Q: The target is an HSF-type DNA-binding domain-containing protein from Brassicaceae: MNRRFPDRFRSRLDIDFSLYPKSHYVFHRRIYKLVDDPSTDSIISWSKSNNSFVIWNQDELVRRKMLWIFCCNSLTEFISKLKFNGFEEIKESDGQWEFGNKKFVRGKPELLAEMQYYNVMRMCFAKPKPSQAVTAEAEVKDGLQSLRI

The starting binder is an antibody Fv: VH: DVQLQESGPSLVKPSQTLSLTCSVTGDSVERQGWSWIRKFPGNRLEYMGYVEYDGETYYNPSLKSRISITRDTSKNQYYLDLNSVTTEDTATYYCANWDPIYWGQGTLVTVSA VL: DIVLTQSPATLSVTPGNSVSLSCRASQSIHVFLHWYQQKSHESPRLLIKYARVLESGIPSRFRGRGRGTRFRLSINSVETEDFGMYFCQQSSREPLTFGGGTKLEIK

Computed backbone of the complex, before any changes:
């Protein structure tokens, strides 16, 4: 197979992610725990693909205060934190939202450290477009702030 | 804003347990990780350990047999217990969040006979 | 454990001049290097995270750079409030470790 990455950017091959500080990917561990909890599957659960989850009932997610631990007061805030922490929006329709990442895998919580590592690398090397520079810088800064919690 | 305040004895005898309290205001101890860090004479800093949002702990291996970090969510406090202290444990002790960004003011603890 | 070696141990400077402080890691920590300032009788204060990201409220005269094993903190046009201790800290792997510090003092 042809490699697509520069050799000097092969950090996943050089890092033992089992030693990555757990305090530095708490957001991802909290999301995993929330999604993997079968008692709330009617509200939020794994999708049929094992690398994405679905918010089925956004009103119940907010009403039950399931977002309090993420320091969010609204769904909009929560979605912003998901995106800044490396979750990609896959689908949105009729109040249902699907998010995923190739390192967010049911039954493989050990990949979460790697997910956060690449999210940090992405944010550290991101460059805002000129027409969006002020807003994009604020969003990157807020996302990095969330990563510390 | 998050604020942290250390409290506890300033003098501890060798072989005793050093016990400190951190009182947290401006956030719940359940919403992030909380750490203990100490600064020895000569300005060397040591990250001692932390307690996570769910109560799980990490301890620096150099202290693992002697250290305990616990919390009381109803009082919004977390604690350090360091057993079997020696004069080498004389330091300024800081509570802090996990990163750390928010630090207490620090408390000097002297271990002396 | 990852050892962080800071140099110089002491740096004397006249206000208005620029300085650069070094931090070297015993193995690659990529960008997981952070800088703290501690003035006399104060708690440590985060300046720079992830080698180069300026913390909110920190003056733009502070700049971080580096990755891998070699990192620098620059202060352009040092001001009198900048004197104190500077520590680097790594978060690449447990245990979290600090450098030995650089004292920035008035010449």
């Amino acid at each position: 197979m042809n490699r697509r990455f520069p050799d000097r950017f092969r950090s996943r091959l050089d890092i033992d992610f089992s030693l990555y500080p757990k305090s530095h990917y708490v957001f991802h561990r909290r999301i995993y725990k929330l999604v993997d909890d079968p008692s709330t599957d009617s509200i939020i659960s794994w999708s049929k693909s094992n690398n994405s989850f679905v918010i089925w009932n956004q009103d119940e997610l907010v009403r039950r205060k399931m977002l309090w631990i993420f320091c969010c007061n609204s769904l909009t805030e929560f979605i912003s934190k998901l995106k800044f922490n490396g979750f990609e929006e896959i689908k949105e329709s009729d109040g249902q939202w699907e998010f995923g990442n190739k390192k967010f895998v049911r039954g493989k919580p050990e990949l979460l450290a790697e997910m956060q590592y690449y999210n940090v690398m992405r944010m550290c090397f991101a460059k805002p477009k000129p027409s969006q520079a002020v807003t994009a810088e604020a969003e990157v800064k807020d996302g990095l702030q969330s990563l510390r919690i | 804003d998050v604020q942290l305040q250390e409290s506890g004895p300033s003098l501890v005898k060798p072989s005793q347990t050093l016990s400190l309290t951190c009182s947290v205001t401006g956030d719940s101890v359940e919403r992030q990780g909380w750490s203990w860090i100490r600064k020895f004479p000569g300005n060397r800093l040591e990250y001692m350990g932390y307690v996570e949002y769910d109560g799980e702990t990490y301890y620096n291996p150099s202290l693992k047999s002697r250290i305990s970090i616990t919390r009381d969510t109803s009082k919004n406090q977390y604690y350090l217990d360091l057993n079997s202290v020696t004069t080498e444990d004389t330091a300024t002790y800081y509570c802090a969040n996990w990163d750390p960004i928010y630090w207490g003011q620090g408390t000097l603890v002297t271990v002396s006979a | 454990d990852i050892v962080l070696t800071q140099s110089p141990a002491t740096l004397s400077v006249t206000p208005g001049n620029s300085v650069s402080l070094s931090c070297r890691a015993s193995q690659s920590i990529h960008v997981f290097l952070h800088w703290y300032q501690q003035k006399s009788h104060e708690s440590p204060r985060l300046l720079i995270k992830y080698a180069r990201v300026l913390e909110s409220g920190i003056p733009s005269r502070f700049r971080g750079r580096g990755r891998g094993t070699r990192f620098r903190l620059s202060i352009n046009s040092v001001e009198t409030e900048d004197f104190g201790m500077y520590f680097c800290q790594q978060s690449s792997r447990e245990p979290l470790t600090f450098g030995g510090g650089t004292k920035l003092e008035i010449k």

How does it sit?

A: All structures and outcomes here are computed predictions, with no binding measured. H: and L: mark the binder's heavy and light chains, each numbered sequentially; unprefixed residues are the target's.

CDR-H1 lies against Trp68 and Ile69, CDR-H2 meets Arg29 and Arg30, and CDR-H3 reaches Ser23, His24 and Arg148. The light chain covers Ile15, Leu19 to Pro21, and a helical surface from Tyr117 to Phe125. This design is the initial running best.

Q: What does the first trial, H:R31M/H:I101F, do?

A: Predicted affinity is lower. H:Arg31 hydrogen-bonds to Arg30 and the Trp68 backbone and rests against Trp68, Ile69 and Cys71; methionine keeps only Ile69. In CDR-H3, phenylalanine loses isoleucine's contact with Arg148. Either mutation could be responsible.

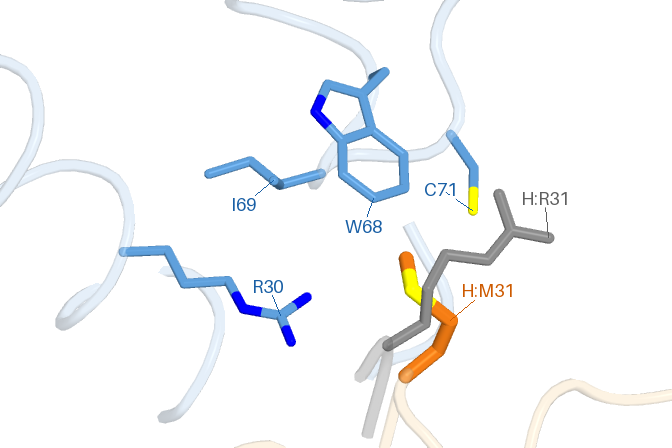
H:R31M near Trp68 and Ile69, with the old side chain gray, the new one orange and target residues blue. Only one of the repeated predictions is pictured each time, with dashes for its possible hydrogen bonds; the discussion ignores those that don't recur across predictions.

Q: And L:E94L, in CDR-L3?

A: It ranks worse. Leucine still meets Pro21, but the backbone hydrogen bond to Leu19 disappears, as does the H:Glu52 salt bridge to Arg29. This position may prefer an acidic side chain.

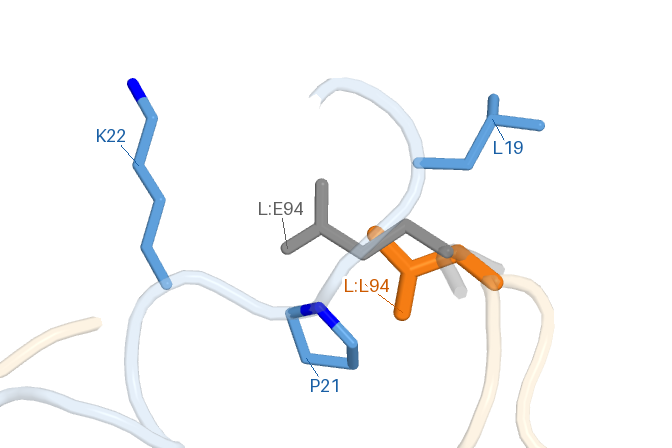
L:E94L beside Leu19, Pro21 and Lys22.

Q: What about H:R31Y/L:Y50L?

A: The pair is expected to hurt. H:Tyr31 keeps Arg30 and Ile69 but gives up Trp68 and Cys71. In CDR-L2, L:Tyr50 lies against Val120, Cys124 and Leu144, whereas the smaller leucine only grazes the target's C-terminal stretch.

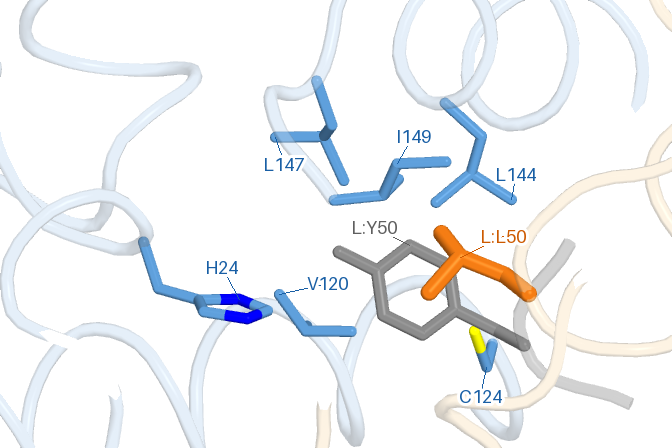
L:Y50L with Val120, Cys124 and Leu144.

Q: How does H:R31Y/H:Y53W fare?

A: It gives a predicted loss. Tryptophan in CDR-H2 trades Val26 for Lys33 while staying on Arg30, and H:Tyr31 again misses Trp68 and Cys71. That recurring pattern suggests arginine's reach and hydrogen bonding matter, though these trials do not isolate it.

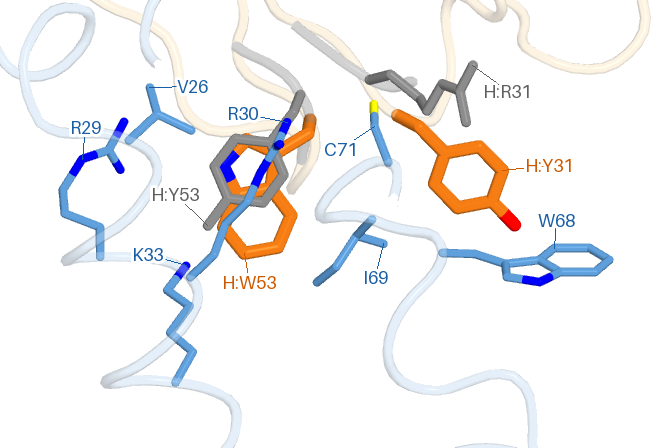
H:R31Y/H:Y53W with Val26, Arg30, Lys33, Trp68 and Ile69.

Q: What happens with L:S56T, in CDR-L2?

A: Predicted affinity is about the same. Serine has no stable target contact, and threonine adds a hydrogen bond to Gln145 without evident benefit. The starting design remains the running best.

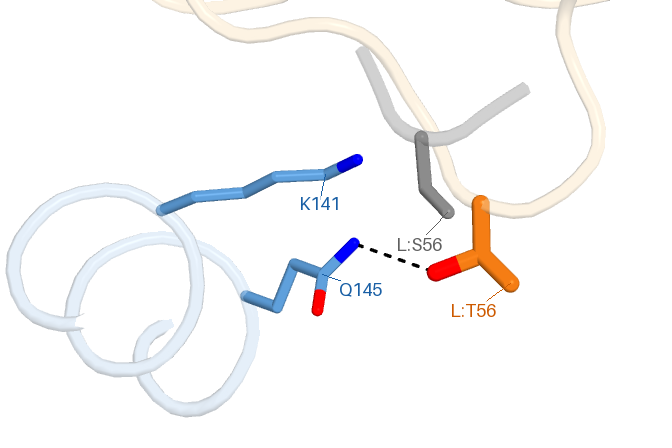
L:S56T near Lys141 and Gln145.

Q: And L:R52K/L:S92R?

A: This ranks worse. Lysine in CDR-L2 preserves the hydrogen bond to the Cys124 backbone but loses Phe125, which may suit arginine's flat guanidinium group better. L:Arg92 in CDR-L3, like serine before it, only brushes the target.

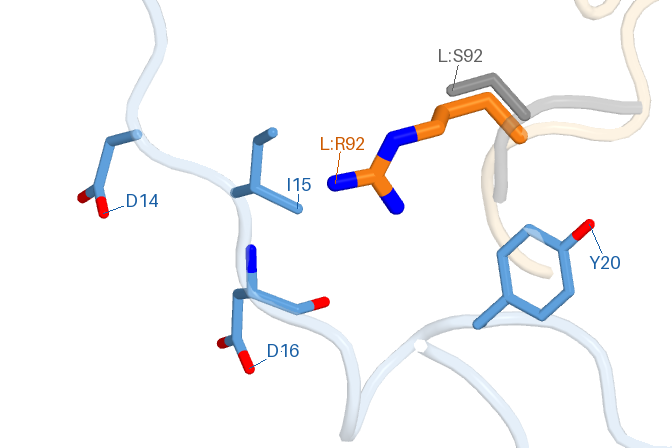
L:S92R near Ile15, Asp16 and Tyr20.

Q: What does L:H30N do in CDR-L1?

A: It brings a predicted gain and becomes the running best. Histidine touches Ile15 and hydrogen-bonds to Tyr117. Asparagine keeps Ile15 and bonds to Asp14 and the Arg12 backbone, while L:Ser28 also gains a bond to Asp14. The small amide seems well matched to this loop's polar groups.

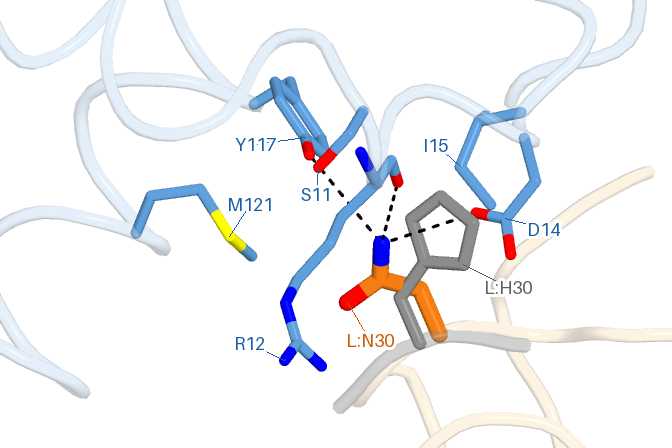
L:H30N with Arg12, Asp14, Ile15 and Tyr117.

Q: And nearby L:S28A?

A: It is predicted to be tolerated, with no real change, and is not kept. Alanine touches Asp14 without serine's hydrogen bond, so that bond appears dispensable.

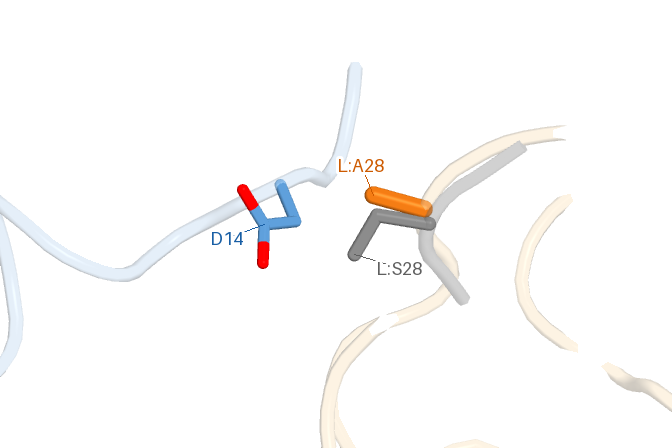
L:S28A beside Asp14.

Q: How about L:S56D?

A: It ranks about level, leaving the running best unchanged. Aspartate forms a salt bridge with Lys141 where serine has no steady partner, while L:Asn30 loses its Arg12 bond. As with threonine, an extra contact here gives no net advantage.

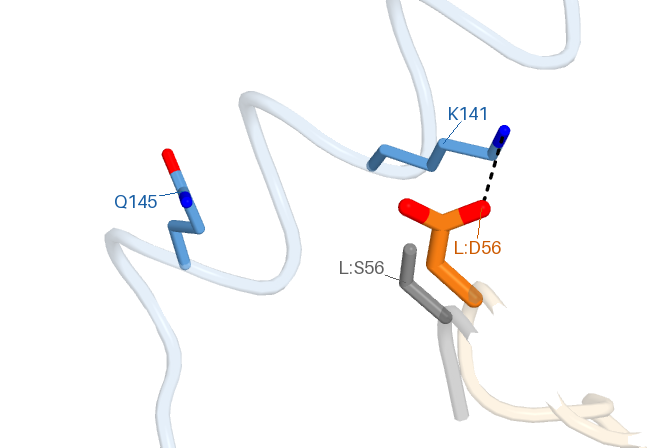
L:S56D near Lys141 and Gln145.

Q: What comes of H:E30N/L:E94D?

A: Predicted affinity is higher, and both mutations carry forward. H:Asn30 only skims Trp68, where glutamate rests against it. L:Asp94 keeps the charge and the Pro21 contact, though the Leu19 backbone bond is absent in this prediction. Elsewhere, L:Asn30 and L:Arg67 pick up Leu13. These contacts do not clearly explain the gain.

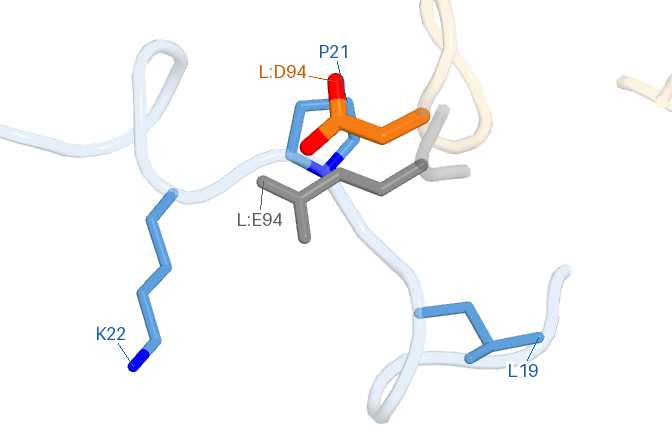
L:E94D beside Leu19, Pro21 and Lys22.

Q: And H:T57I/H:W98L/L:V53I?

A: The combination is predicted to be advantageous and becomes the running best. In CDR-H3, leucine retains Ser23 but drops tryptophan's contacts with His24 and Arg148. L:Ile53 meets Met123 and Cys124 as valine does, and H:Ile57, like threonine, has no steady contact.

New salt bridges appear in CDR-H2, from H:Asp54 to Lys33 and from H:Glu56 to Lys22 and Arg29. They may explain the gain, but no single mutation can take the credit.

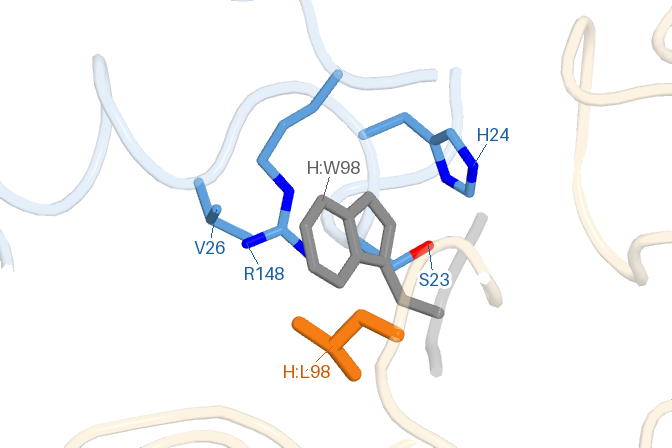
H:W98L with Ser23, His24 and Arg148.

Q: What is the effect of L:N30M?

A: A large predicted loss. Methionine lies against Ile15 and Tyr117 but cannot replace asparagine's hydrogen bond to Asp14, and L:Ser28 lets go of Asp14 too. Since this mutation stands alone, it argues strongly for a polar partner for that loop.

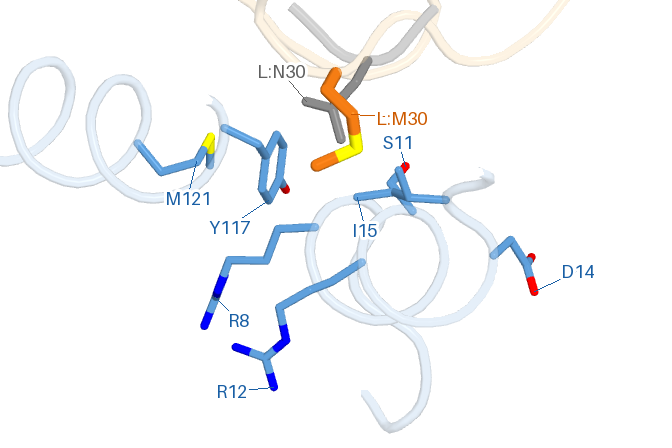
L:N30M with Asp14, Ile15 and Tyr117.

Q: How does H:I101V/L:R52N/L:L96F compare?

A: It ranks worse. The shorter L:Asn52 loses arginine's bond to the Cys124 backbone and scarcely reaches Phe125. H:Val101 loses a faint Ile149 contact, while L:Phe96 keeps Pro21 and His24. Losing L:Arg52 is a plausible cause, consistent with the lysine trial.

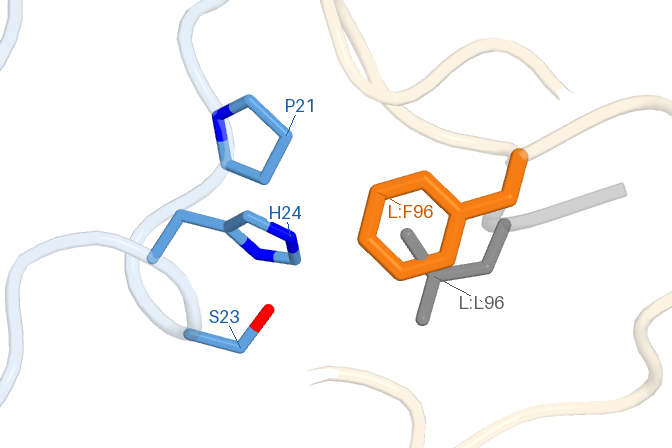
L:L96F beside Pro21, Ser23 and His24.

Q: And H:D99W/L:Y50W/L:R93Y?

A: Predicted affinity hardly moves, and the set is not kept. H:Trp99 holds His24 but loses aspartate's Arg148 salt bridge and Ile149 contacts. L:Trp50 keeps Val120 and trades tyrosine's hold on the tail, Leu147 to Ile149, for Met123. L:Tyr93 stays on Leu19 and adds a bond to the Asp14 backbone, which may compensate.

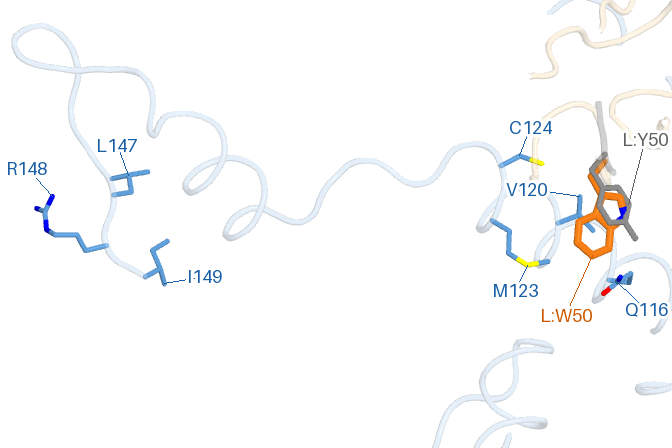
L:Y50W with Val120, Met123, Arg148 and Ile149.

Q: What about H:L98S/L:N30L/L:I53L?

A: It is expected to hurt. L:Leu30 exchanges the Asp14 hydrogen bond for nonpolar contacts with Leu13 and Tyr117, echoing methionine. H:Ser98 also loosens on Ser23 and L:Leu53 loses Met123, so the cost may be shared.

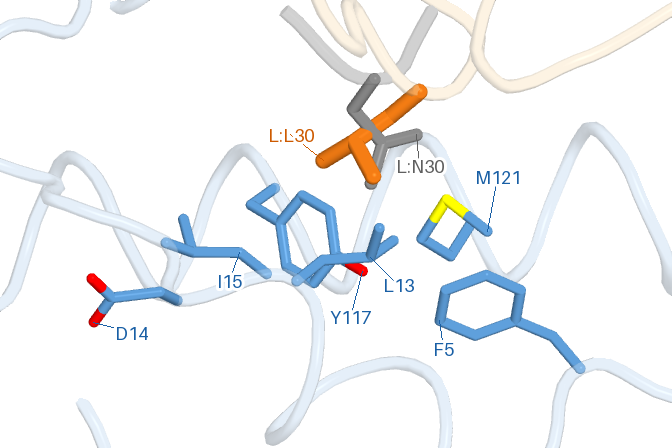
L:N30L with Leu13, Asp14, Ile15 and Tyr117.

Q: Where does H:D54M/L:I29W/L:Y50F rank?

A: Far worse. H:Met54 touches Lys33 but cannot form aspartate's salt bridge. L:Phe50 stays against the tail without the hydrogen bonds to the Arg148 and Ile149 backbone. Bulky L:Trp29 grazes Leu13 instead of Ile15 and may disturb CDR-L1, since L:Ser28 loses Asp14. The trial with L:Trp50 tolerates losing those tail bonds, so they may not explain this drop.

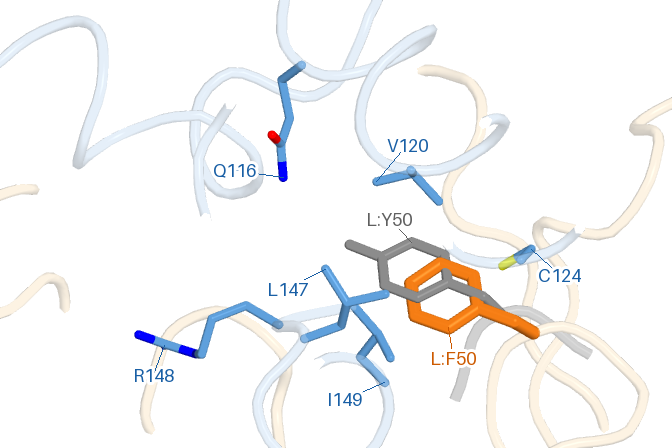
L:Y50F with Val120, Leu147, Arg148 and Ile149.

Q: And H:S28G/H:D99I/L:D94S?

A: This is predicted to be severely damaging. H:Gly28 loses Trp68, and H:Ile99 merely touches His24, giving up aspartate's bonds to His24, Arg148 and Ile149. L:Ser94 bonds to Leu19 but loses Pro21 and the negative charge. The binder also shifts on the target, making the causes hard to separate.

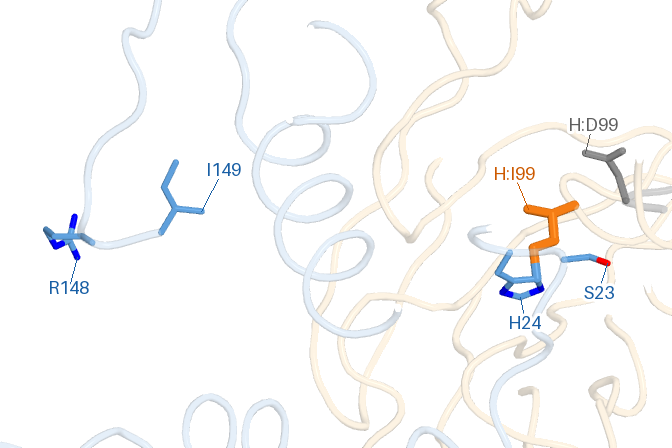
H:D99I with His24, Arg148 and Ile149.

Q: Which design is best overall?

A: The one carrying H:E30N/H:T57I/H:W98L/L:H30N/L:V53I/L:E94D. It ranks far better than the start, and its interface is predicted with confidence.

Its sequence is: VH: DVQLQESGPSLVKPSQTLSLTCSVTGDSVNRQGWSWIRKFPGNRLEYMGYVEYDGEIYYNPSLKSRISITRDTSKNQYYLDLNSVTTEDTATYYCANLDPIYWGQGTLVTVSA VL: DIVLTQSPATLSVTPGNSVSLSCRASQSINVFLHWYQQKSHESPRLLIKYARILESGIPSRFRGRGRGTRFRLSINSVETEDFGMYFCQQSSRDPLTFGGGTKLEIK

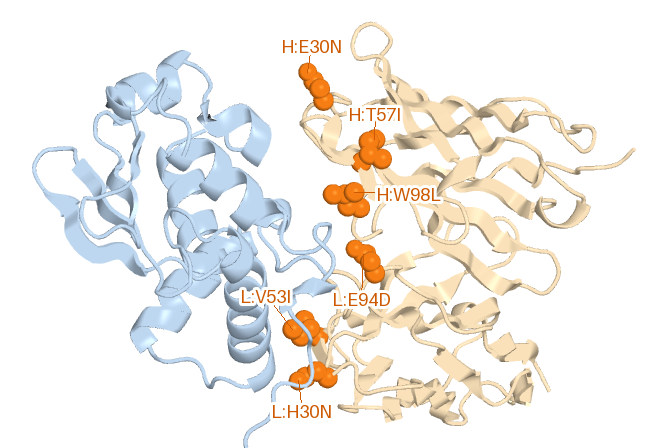
The whole final complex, with the target pale blue, the binder pale orange and side chains that differ from the start as orange spheres.

Q: What does this target want from a binder?

A: Most clearly, the predictions favor a small hydrogen-bonding side chain, L:Asn30, facing Asp14. Combined mutations suggest keeping the long arginines, H:Arg31 at Trp68 and L:Arg52 at Cys124 and Phe125, each pairing a bond to the target's backbone with contact on an aromatic residue.

They also favor acidic H:Glu52, H:Asp54 and H:Glu56 opposite the basic patch of Lys22, Arg29 and Lys33, and an acid, L:Asp94, beside Pro21. H:Asp99 and L:Tyr50 hold the target's tail, although tryptophans at both are tolerated alongside L:Tyr93.

The predictions disfavor hydrophobic replacements for L:Asn30, and designs that remove either arginine or neutralize H:Asp54 or L:Asp94. Extra contacts from replacing L:Ser56 bring no predicted gain, so a new bond alone is no reason to keep a mutation.